Target sequence: MKAVAGETVVAEAANEAVVMMEGNVYFPPDSVVAGVLRDSATPYTCPWKGRAQYHDVLVGETVLNDGAWSYPDVNKSAAARVGRDFSGYVAFDGRQVRIEV

Starting binder sequence: GKEELIEKLVEIFEEKFEEYARLYKKGSARKYQKFQHLLYSLMFDVFEEFGIRNFAVVEKVFQSFLEDARKKKGENAIEEFKSKLAEIFSELQ

Predicted structure:
């Protein structure tokens, strides 16, 4: 799977390496292109996954505000529910970043 | 039974799909994703009420919810969602 902003691939992983949750594709942190994420101050805590970290997606001179998010410290119950620890995995806003299989 | 489960899930969809569609179209990423996470939590609570803890089933239903809400079909979106649920749950016999 690839996450693509415009013509730029910002993450790429094998299909079995991603996690599908709540209609979003979560990419392993090491599959995200270095330098494309900048932490955002946007606050959110998910009732079951835990505290979210929103990220801006930086593609050349373009900034996709809050175009991505991750859960740096996934609740143990959430990891058990999904069957794997997805701490640090990155999901992308599908309106700003498209997923290609 | 599964009919009652479907009714509760459809009730959530009826109450929430238009606001979700509006936020998806015009809202910030944070706003529509925050609302999307809320919707997932409400639906998961219903699944737990009926003893269903299979993550793959919950995710399949939730994906159907989002697809139908994003299409902006009004009353047709509700009927389409109900029909998809009936099909999904018929496969769990």
């Amino acid at each position: 799977m690839k996450a693509v902003a415009g013509e730029t691939v910002v993450a790429e992983a094998a299909n079995e390496a991603v996690v599908m949750m709540e209609g979003n594709v979560y990419f392993p942190p090491d599959s995200v292109v270095a330098g494309v994420l900048r932490d955002s101050a946007t606050p959110y805590t998910c009732p079951w996954k835990g505290r979210a970290q929103y990220h801006d997606v930086l593609v050349g001179e373009t900034v996709l505000n809050d175009g991505a998010w991750s859960y740096p410290d996934v609740n143990k119950s959430a990891a058990a529910r999904v069957g794997r620890d997805f701490s640090g995995y990155v999901a992308f806003d599908g309106r700003q970043v498209r997923i290609e299989v | 039974g599964k009919e009652e489960l479907i009714e509760k899930l459809v009730e959530i969809f009826e109450e929430k799909f238009e606001e979700y569609a509006r936020l998806y179209k015009k809202g910030s990423a944070r706003k529509y994703q925050k609302f999307q996470h809320l919707l997932y939590s409400l639906m998961f609570d219903v699944f737990e009420e009926f003893g269903i803890r299979n993550f793959a089933v919950v995710e399949k239903v939730f994906q159907s919810f989002l697809e139908d809400a994003r299409k902006k079909k009004g009353e047709n979106a509700i009927e389409e969602f109900k029909s998809k649920l009936a099909e999904i749950f018929s496969e769990l016999q």

The target is a DUF427 domain-containing protein from Nonomuraea terrae, and the binder is a helical miniprotein of 93 residues. Much of the site is built from target loops, which carry E22 and G23, the stretch from T42 to W48, and D66, D93 and R95. Strand residues M21, N24 and W69 and helical residues R81 and V82 lie alongside. The binder starts with helix 2 across this surface, helix 3 against target M21 to G23, and Y24 and G27 reaching target R95.

All the complexes here are computer models, and every binding outcome is a prediction drawn from them. Each mutant alters the running best binder and is compared with it.

## Mutant 1: Y40R

Predicted affinity falls with Y40R. The tyrosine, on helix 2, packs against target E22 and W48. Arginine might seem a good partner for the glutamate, but the mutant yields no reliable pose, perhaps because this spot needs a ring against the tryptophan.

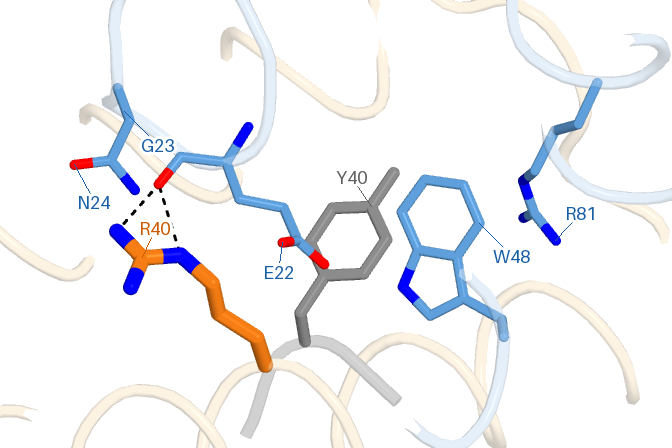
Y40R near target E22, W48 and R81, with the old side chain gray, the new one orange and target residues blue. Dashes in these pictures mark polar contacts in a single prediction; the text follows the consensus of the predictions, so the two can differ.

## Mutant 2: F44L

F44L brings a predicted gain and becomes the running best. Both side chains pack against target R81 from helix 2, so the local contact does not explain it. Leucine may let the helix settle differently: binder R30 gains target Y44, binder H37 trades that tyrosine for P47, and binder Y32 hydrogen-bonds to the target G94 backbone.

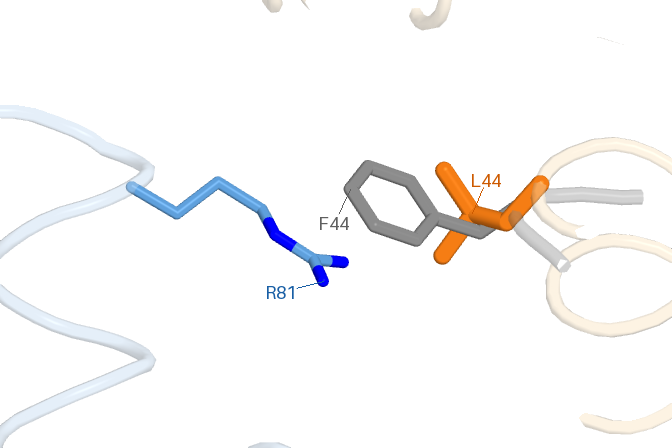
F44L beside target R81.

## Mutant 3: F55Y

With F55Y, the modelled interface deteriorates. This helix 3 phenylalanine rests on target M21 and V82, and adding a hydroxyl leaves the docking uncertain. A polar tip is probably costly against such greasy neighbours.

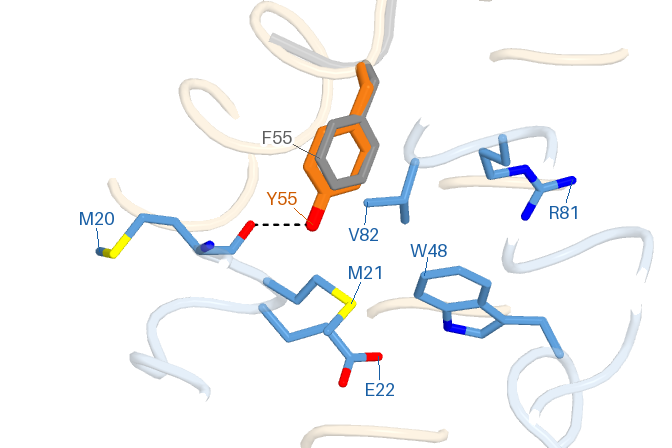
F55Y among target M21, W48, R81 and V82.

## Mutant 4: L66V

Predicted affinity decreases for L66V. The leucine on helix 3 touches target G23, while the shorter valine keeps no consistent contact, apparently for lack of reach. Binder R30 also loses its packing on target Y44 and Y54.

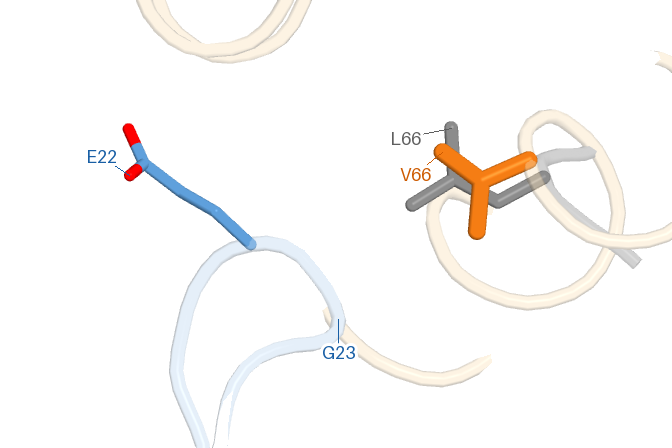
L66V opposite target E22 and G23.

## Mutant 5: F62W/Q63I

F62W/Q63I is predicted to be damaging. On helix 3, F62 packs against target E22 and Q63 only grazes target G23. The mutant cannot be placed with confidence. Tryptophan may be too bulky here, though the isoleucine could equally be responsible.

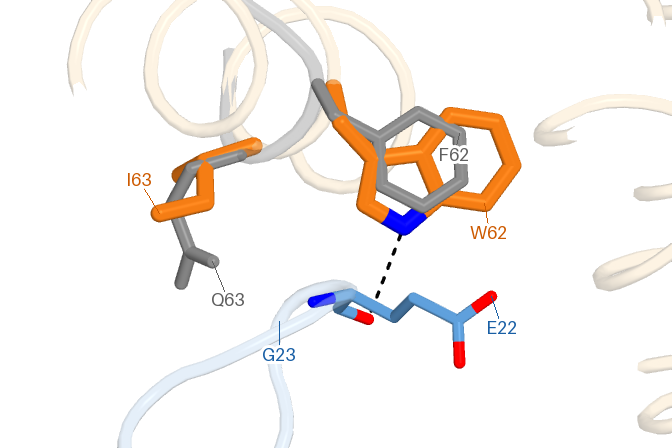
F62W/Q63I facing target E22 and G23.

## Mutant 6: A29I/K34Y

The modelled interface improves with A29I/K34Y, and both helix 2 mutations are carried forward. Position 29 gives up its contact with target D93, while position 34 moves from target Y44 to P47, where an aromatic ring suits the proline's nonpolar face. The pose shifts, so that binder Q33 hydrogen-bonds to target Y44 and Y54 while binder Y24 and G27 release target R95. Neither mutation can be credited alone.

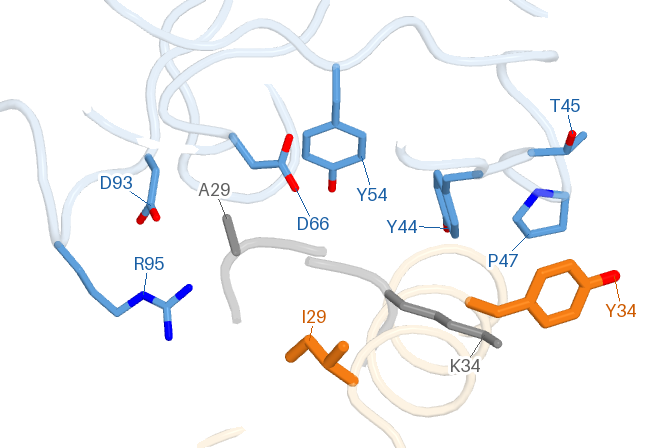
A29I/K34Y with target Y44, P47, Y54, D66 and D93.

## Mutant 7: Y40E

Y40E gives a predicted loss. The tyrosine now covers target M21, E22 and W48, and glutamate retains only E22. It makes a backbone hydrogen bond there, but brings two negative charges together, which likely compounds the lost packing. The pose shifts again, restoring the contacts with target R95 at the expense of those made by binder Q33.

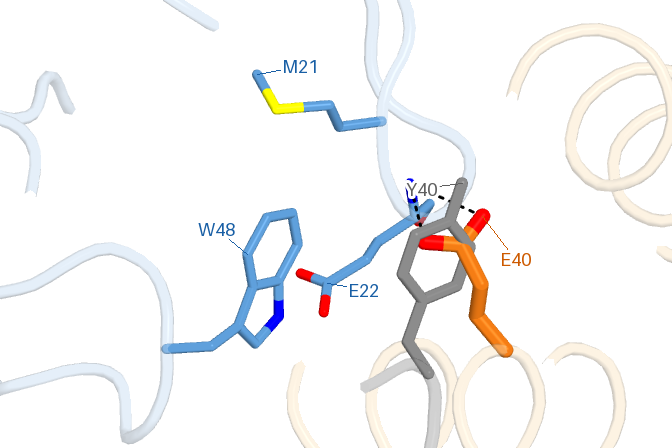
Y40E beside target M21, E22 and W48.

## Mutant 8: L44N/F62M

Predicted affinity falls for L44N/F62M. Methionine preserves the packing on target E22, but asparagine loses the leucine's hold on target W48 and R81. That suggests position 44 needs a nonpolar side chain, although the mutations are not tested separately. The binder again slides toward target R95, and its Q33 contacts break.

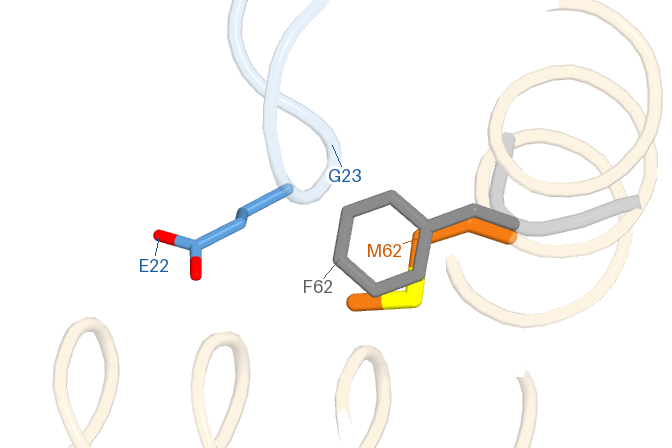
F62M near target E22 and G23, with the old binder laid onto the new pose.

## Mutant 9: Q33A/E48V

A large predicted loss follows Q33A/E48V. Binder Q33 packs on target Y44 and hydrogen-bonds to it and to Y54, while binder E48 forms a salt bridge with target R81. Neither replacement stays in contact. Removing polar anchors at two distant points on helix 2 plausibly accounts for the size of the drop.

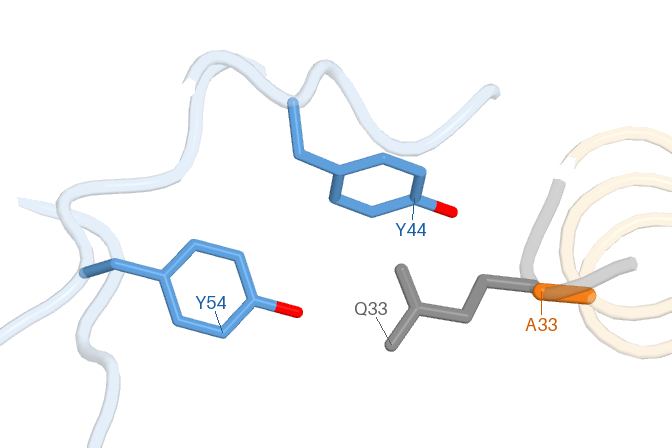
Q33A beside target Y44 and Y54.

## Mutant 10: F55Y

In this newer background, F55Y lowers predicted affinity sharply. The ring leaves target V82 for R81, and binder Q33 loses target Y44 and Y54 as the R95 contacts return. Two losses in different backgrounds suggest that the hydroxyl itself is unwelcome.

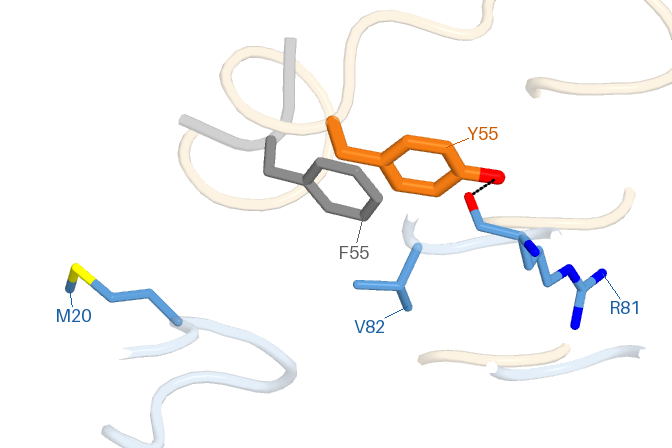
F55Y with target M20, R81 and V82.

## Mutant 11: Q33H/Y40F/S41L

Predicted affinity rises with Q33H/Y40F/S41L, the new running best. Histidine keeps the hydrogen bond to target Y54 and packs among Y44, Y54 and W69, a fitting role for a polar ring. Binder F40 holds target E22 and W48, and L41 offers W48 a nonpolar surface, giving up the serine's hydrogen bond to target R81.

Binder Y24 and G27 regain target R95, while binder D45 and E48 lose their salt bridges to R81. Those bridges seem dispensable here, but the gain cannot be assigned to any one mutation.

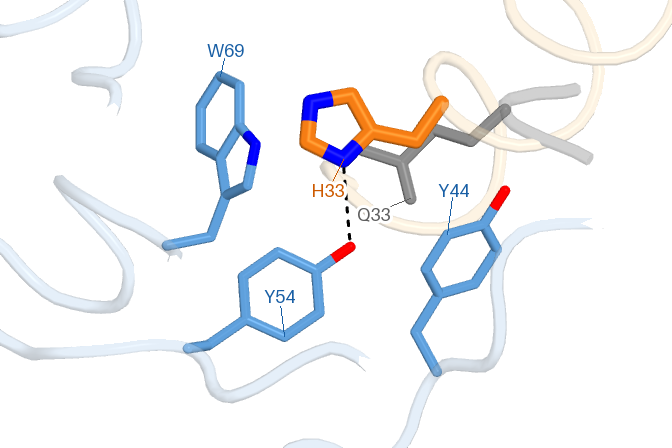
Q33H among target Y44, Y54 and W69.

## Mutant 12: Y32D/Q36K/E59A

Y32D/Q36K/E59A is predicted to be severely damaging. Aspartate makes a salt bridge to target R95, but replaces a tyrosine that packed on it and hydrogen-bonded to target D93. Lysine loses the glutamine's bond to the target E22 backbone. On helix 3, alanine loses the glutamate's bonds to the target E22 and G23 backbone and merely brushes M20. One new charge pair seems poor compensation for these well-placed hydrogen bonds.

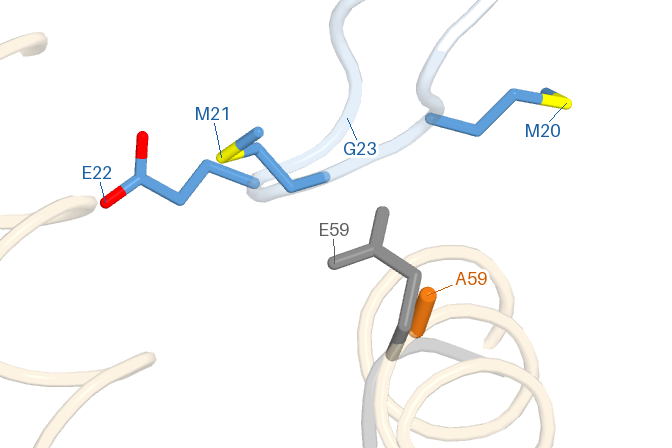
E59A opposite target M20, M21, E22 and G23.

## Mutant 13: F40H/L41I

The modelled interface deteriorates markedly with F40H/L41I. Histidine keeps both partners of the phenylalanine and even adds a hydrogen bond to target E22, but isoleucine moves from target W48 to P47. Binder R30, H33 and Y34 all lose contacts with target Y44. A more polar ring, a β-branched neighbour, or both may unseat the helix.

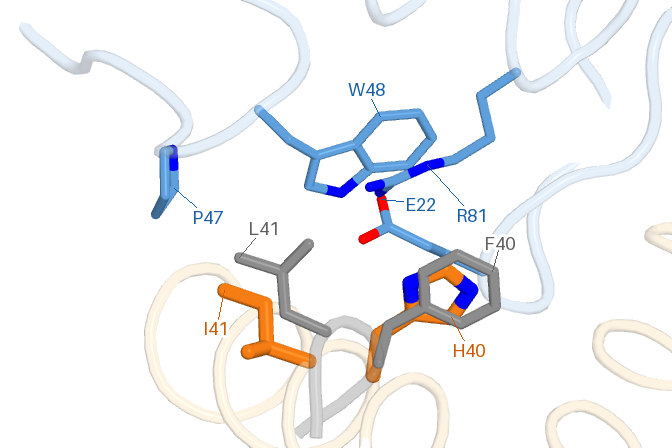
F40H/L41I beside target E22, P47 and W48.

## Mutant 14: E59Y

Predicted affinity drops steeply for E59Y. The glutamate lies along target M20 to E22 and hydrogen-bonds to the backbone at E22 and G23. With tyrosine, no convincing pose emerges, probably because a bulky ring cannot reproduce the carboxylate's fit to those backbone groups.

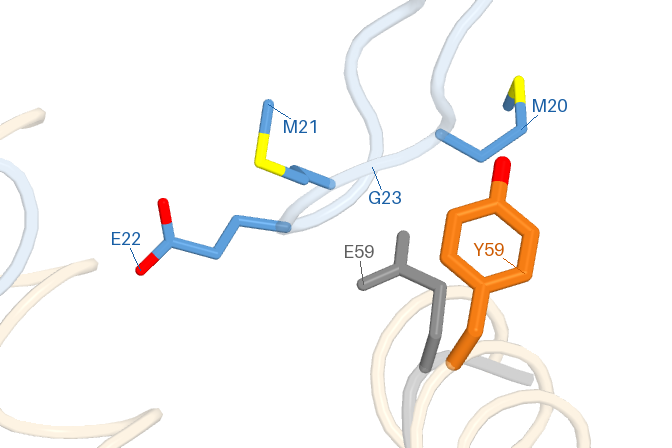
E59Y laid onto the earlier design's pose, near target M20, M21, E22 and G23.

## Mutant 15: H37G/E59D

H37G/E59D produces a predicted loss. The helix 2 histidine packs against target E22, Y44, C46 and P47 and hydrogen-bonds to Y44, whereas glycine scarcely reaches the target and tends to destabilize helices. The shorter aspartate keeps target M21 and the E22 backbone bond but loses the bond to G23. Either change could be responsible.

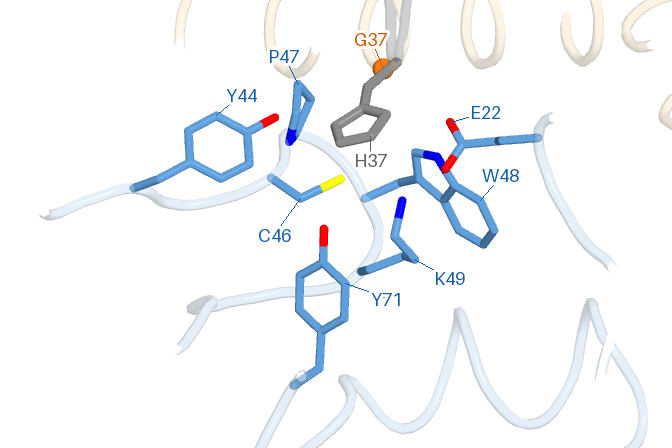
H37G near target E22, Y44, C46, P47 and W48.

## Mutant 16: I29E/F40K

Predicted affinity decreases greatly with I29E/F40K. In the running best, I29 nestles against target Y54, D66, W69 and D93, and F40 against target E22 and W48. The mutant has no trustworthy pose. Glutamate would face two aspartates and lysine would remove the ring from the tryptophan, so both are plausible causes.

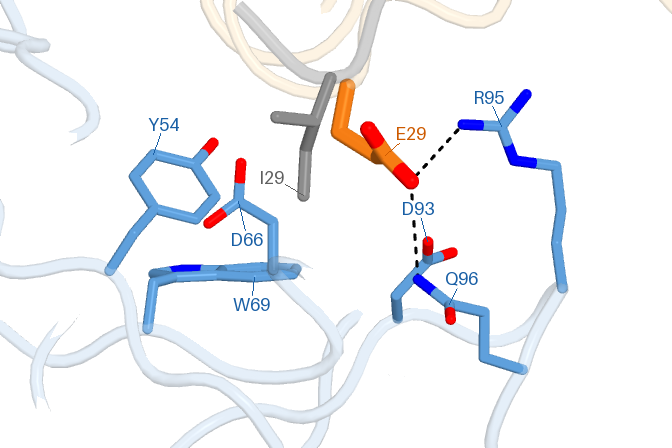
I29E among target Y54, D66, W69 and D93.

## Mutant 17: H37A

H37A is predicted to be advantageous and is kept. Of the histidine's many contacts, alanine retains only target P47, while binder H33 gains a backbone hydrogen bond to target Y44. A small, helix-favoring residue may let helix 2 sit more snugly. This suggests that the loss with H37G/E59D comes from glycine's flexibility or the aspartate, rather than from the missing histidine.

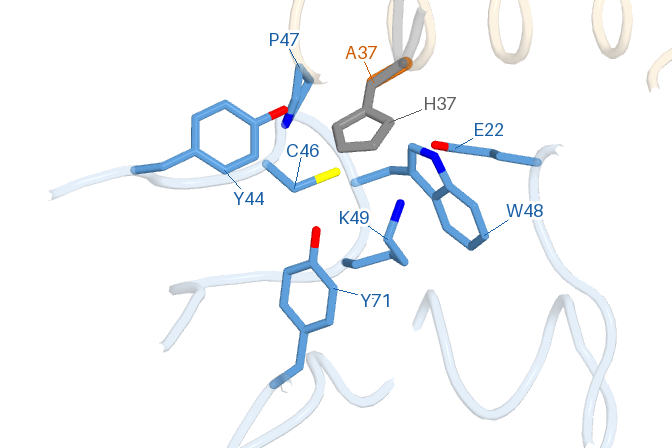
H37A near target E22, Y44, C46, P47 and W48.

## Mutant 18: H33F/Q36H/F55Q

With H33F/Q36H/F55Q, predicted affinity falls a long way, and the binding pose becomes uncertain. Phenylalanine cannot make the side-chain hydrogen bond to target Y54, and histidine may miss the target E22 backbone. Glutamine removes a ring that packs against target M21, W48, R81 and V82. Their separate costs are unknown.

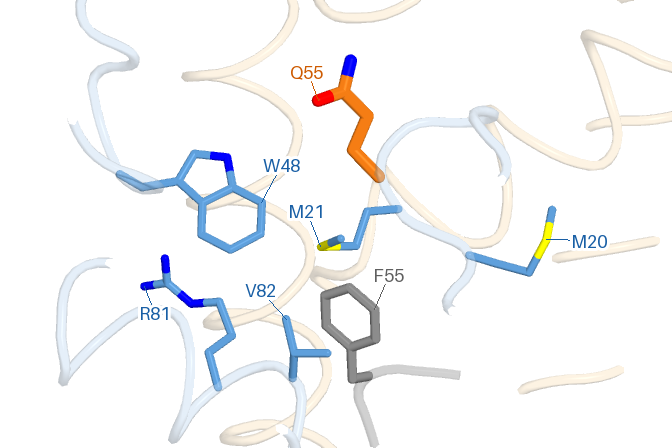
F55Q laid onto the earlier design's pose, near target M21, W48, R81 and V82.

## What the target wants

The best design overall is mutant 17, which carries A29I/Q33H/K34Y/H37A/Y40F/S41L/F44L. Its interface is confidently modelled, and its predicted affinity is far above that of the starting binder.

Final binder sequence: GKEELIEKLVEIFEEKFEEYARLYKKGSIRKYHYFQALLFLLMLDVFEEFGIRNFAVVEKVFQSFLEDARKKKGENAIEEFKSKLAEIFSELQ

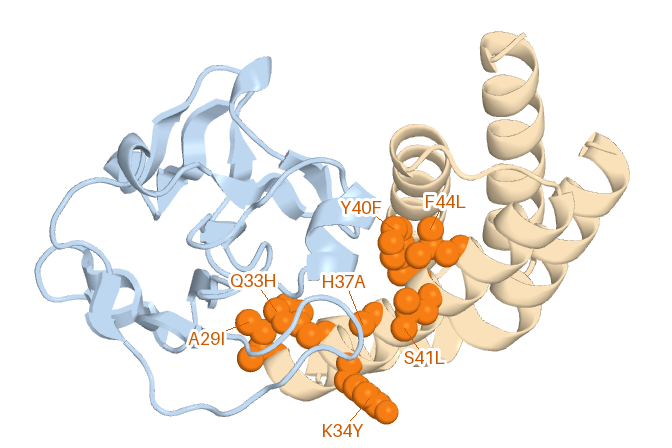
The whole final complex, with the target pale blue, the binder pale orange and side chains that differ from the start as orange spheres.

On binder helix 2, the predictions favor nonpolar packing at 29 and a polar ring at 33 against target Y54 and W69, with tyrosine at 34 and a small alanine at 37 against target P47. Further along, they favor phenylalanine at 40 and leucine at 41 on target W48, and leucine at 44 on target R81. Only the choices at 37 and 44 show their predicted benefit as single mutations.

On helix 3, they favor keeping F55 against target M21 and V82, F62 against target E22, and the reach of L66. The main polar anchors are binder E59 and Q36, which bond to the target backbone around E22, and binder Y32, which bonds to target D93.

The predictions argue against charge at binder position 40, a polar group at 55, and a shorter or bulkier residue at 59. Charge pairing with the target's exposed side chains appears less useful than close nonpolar packing and hydrogen bonds to its loop backbone.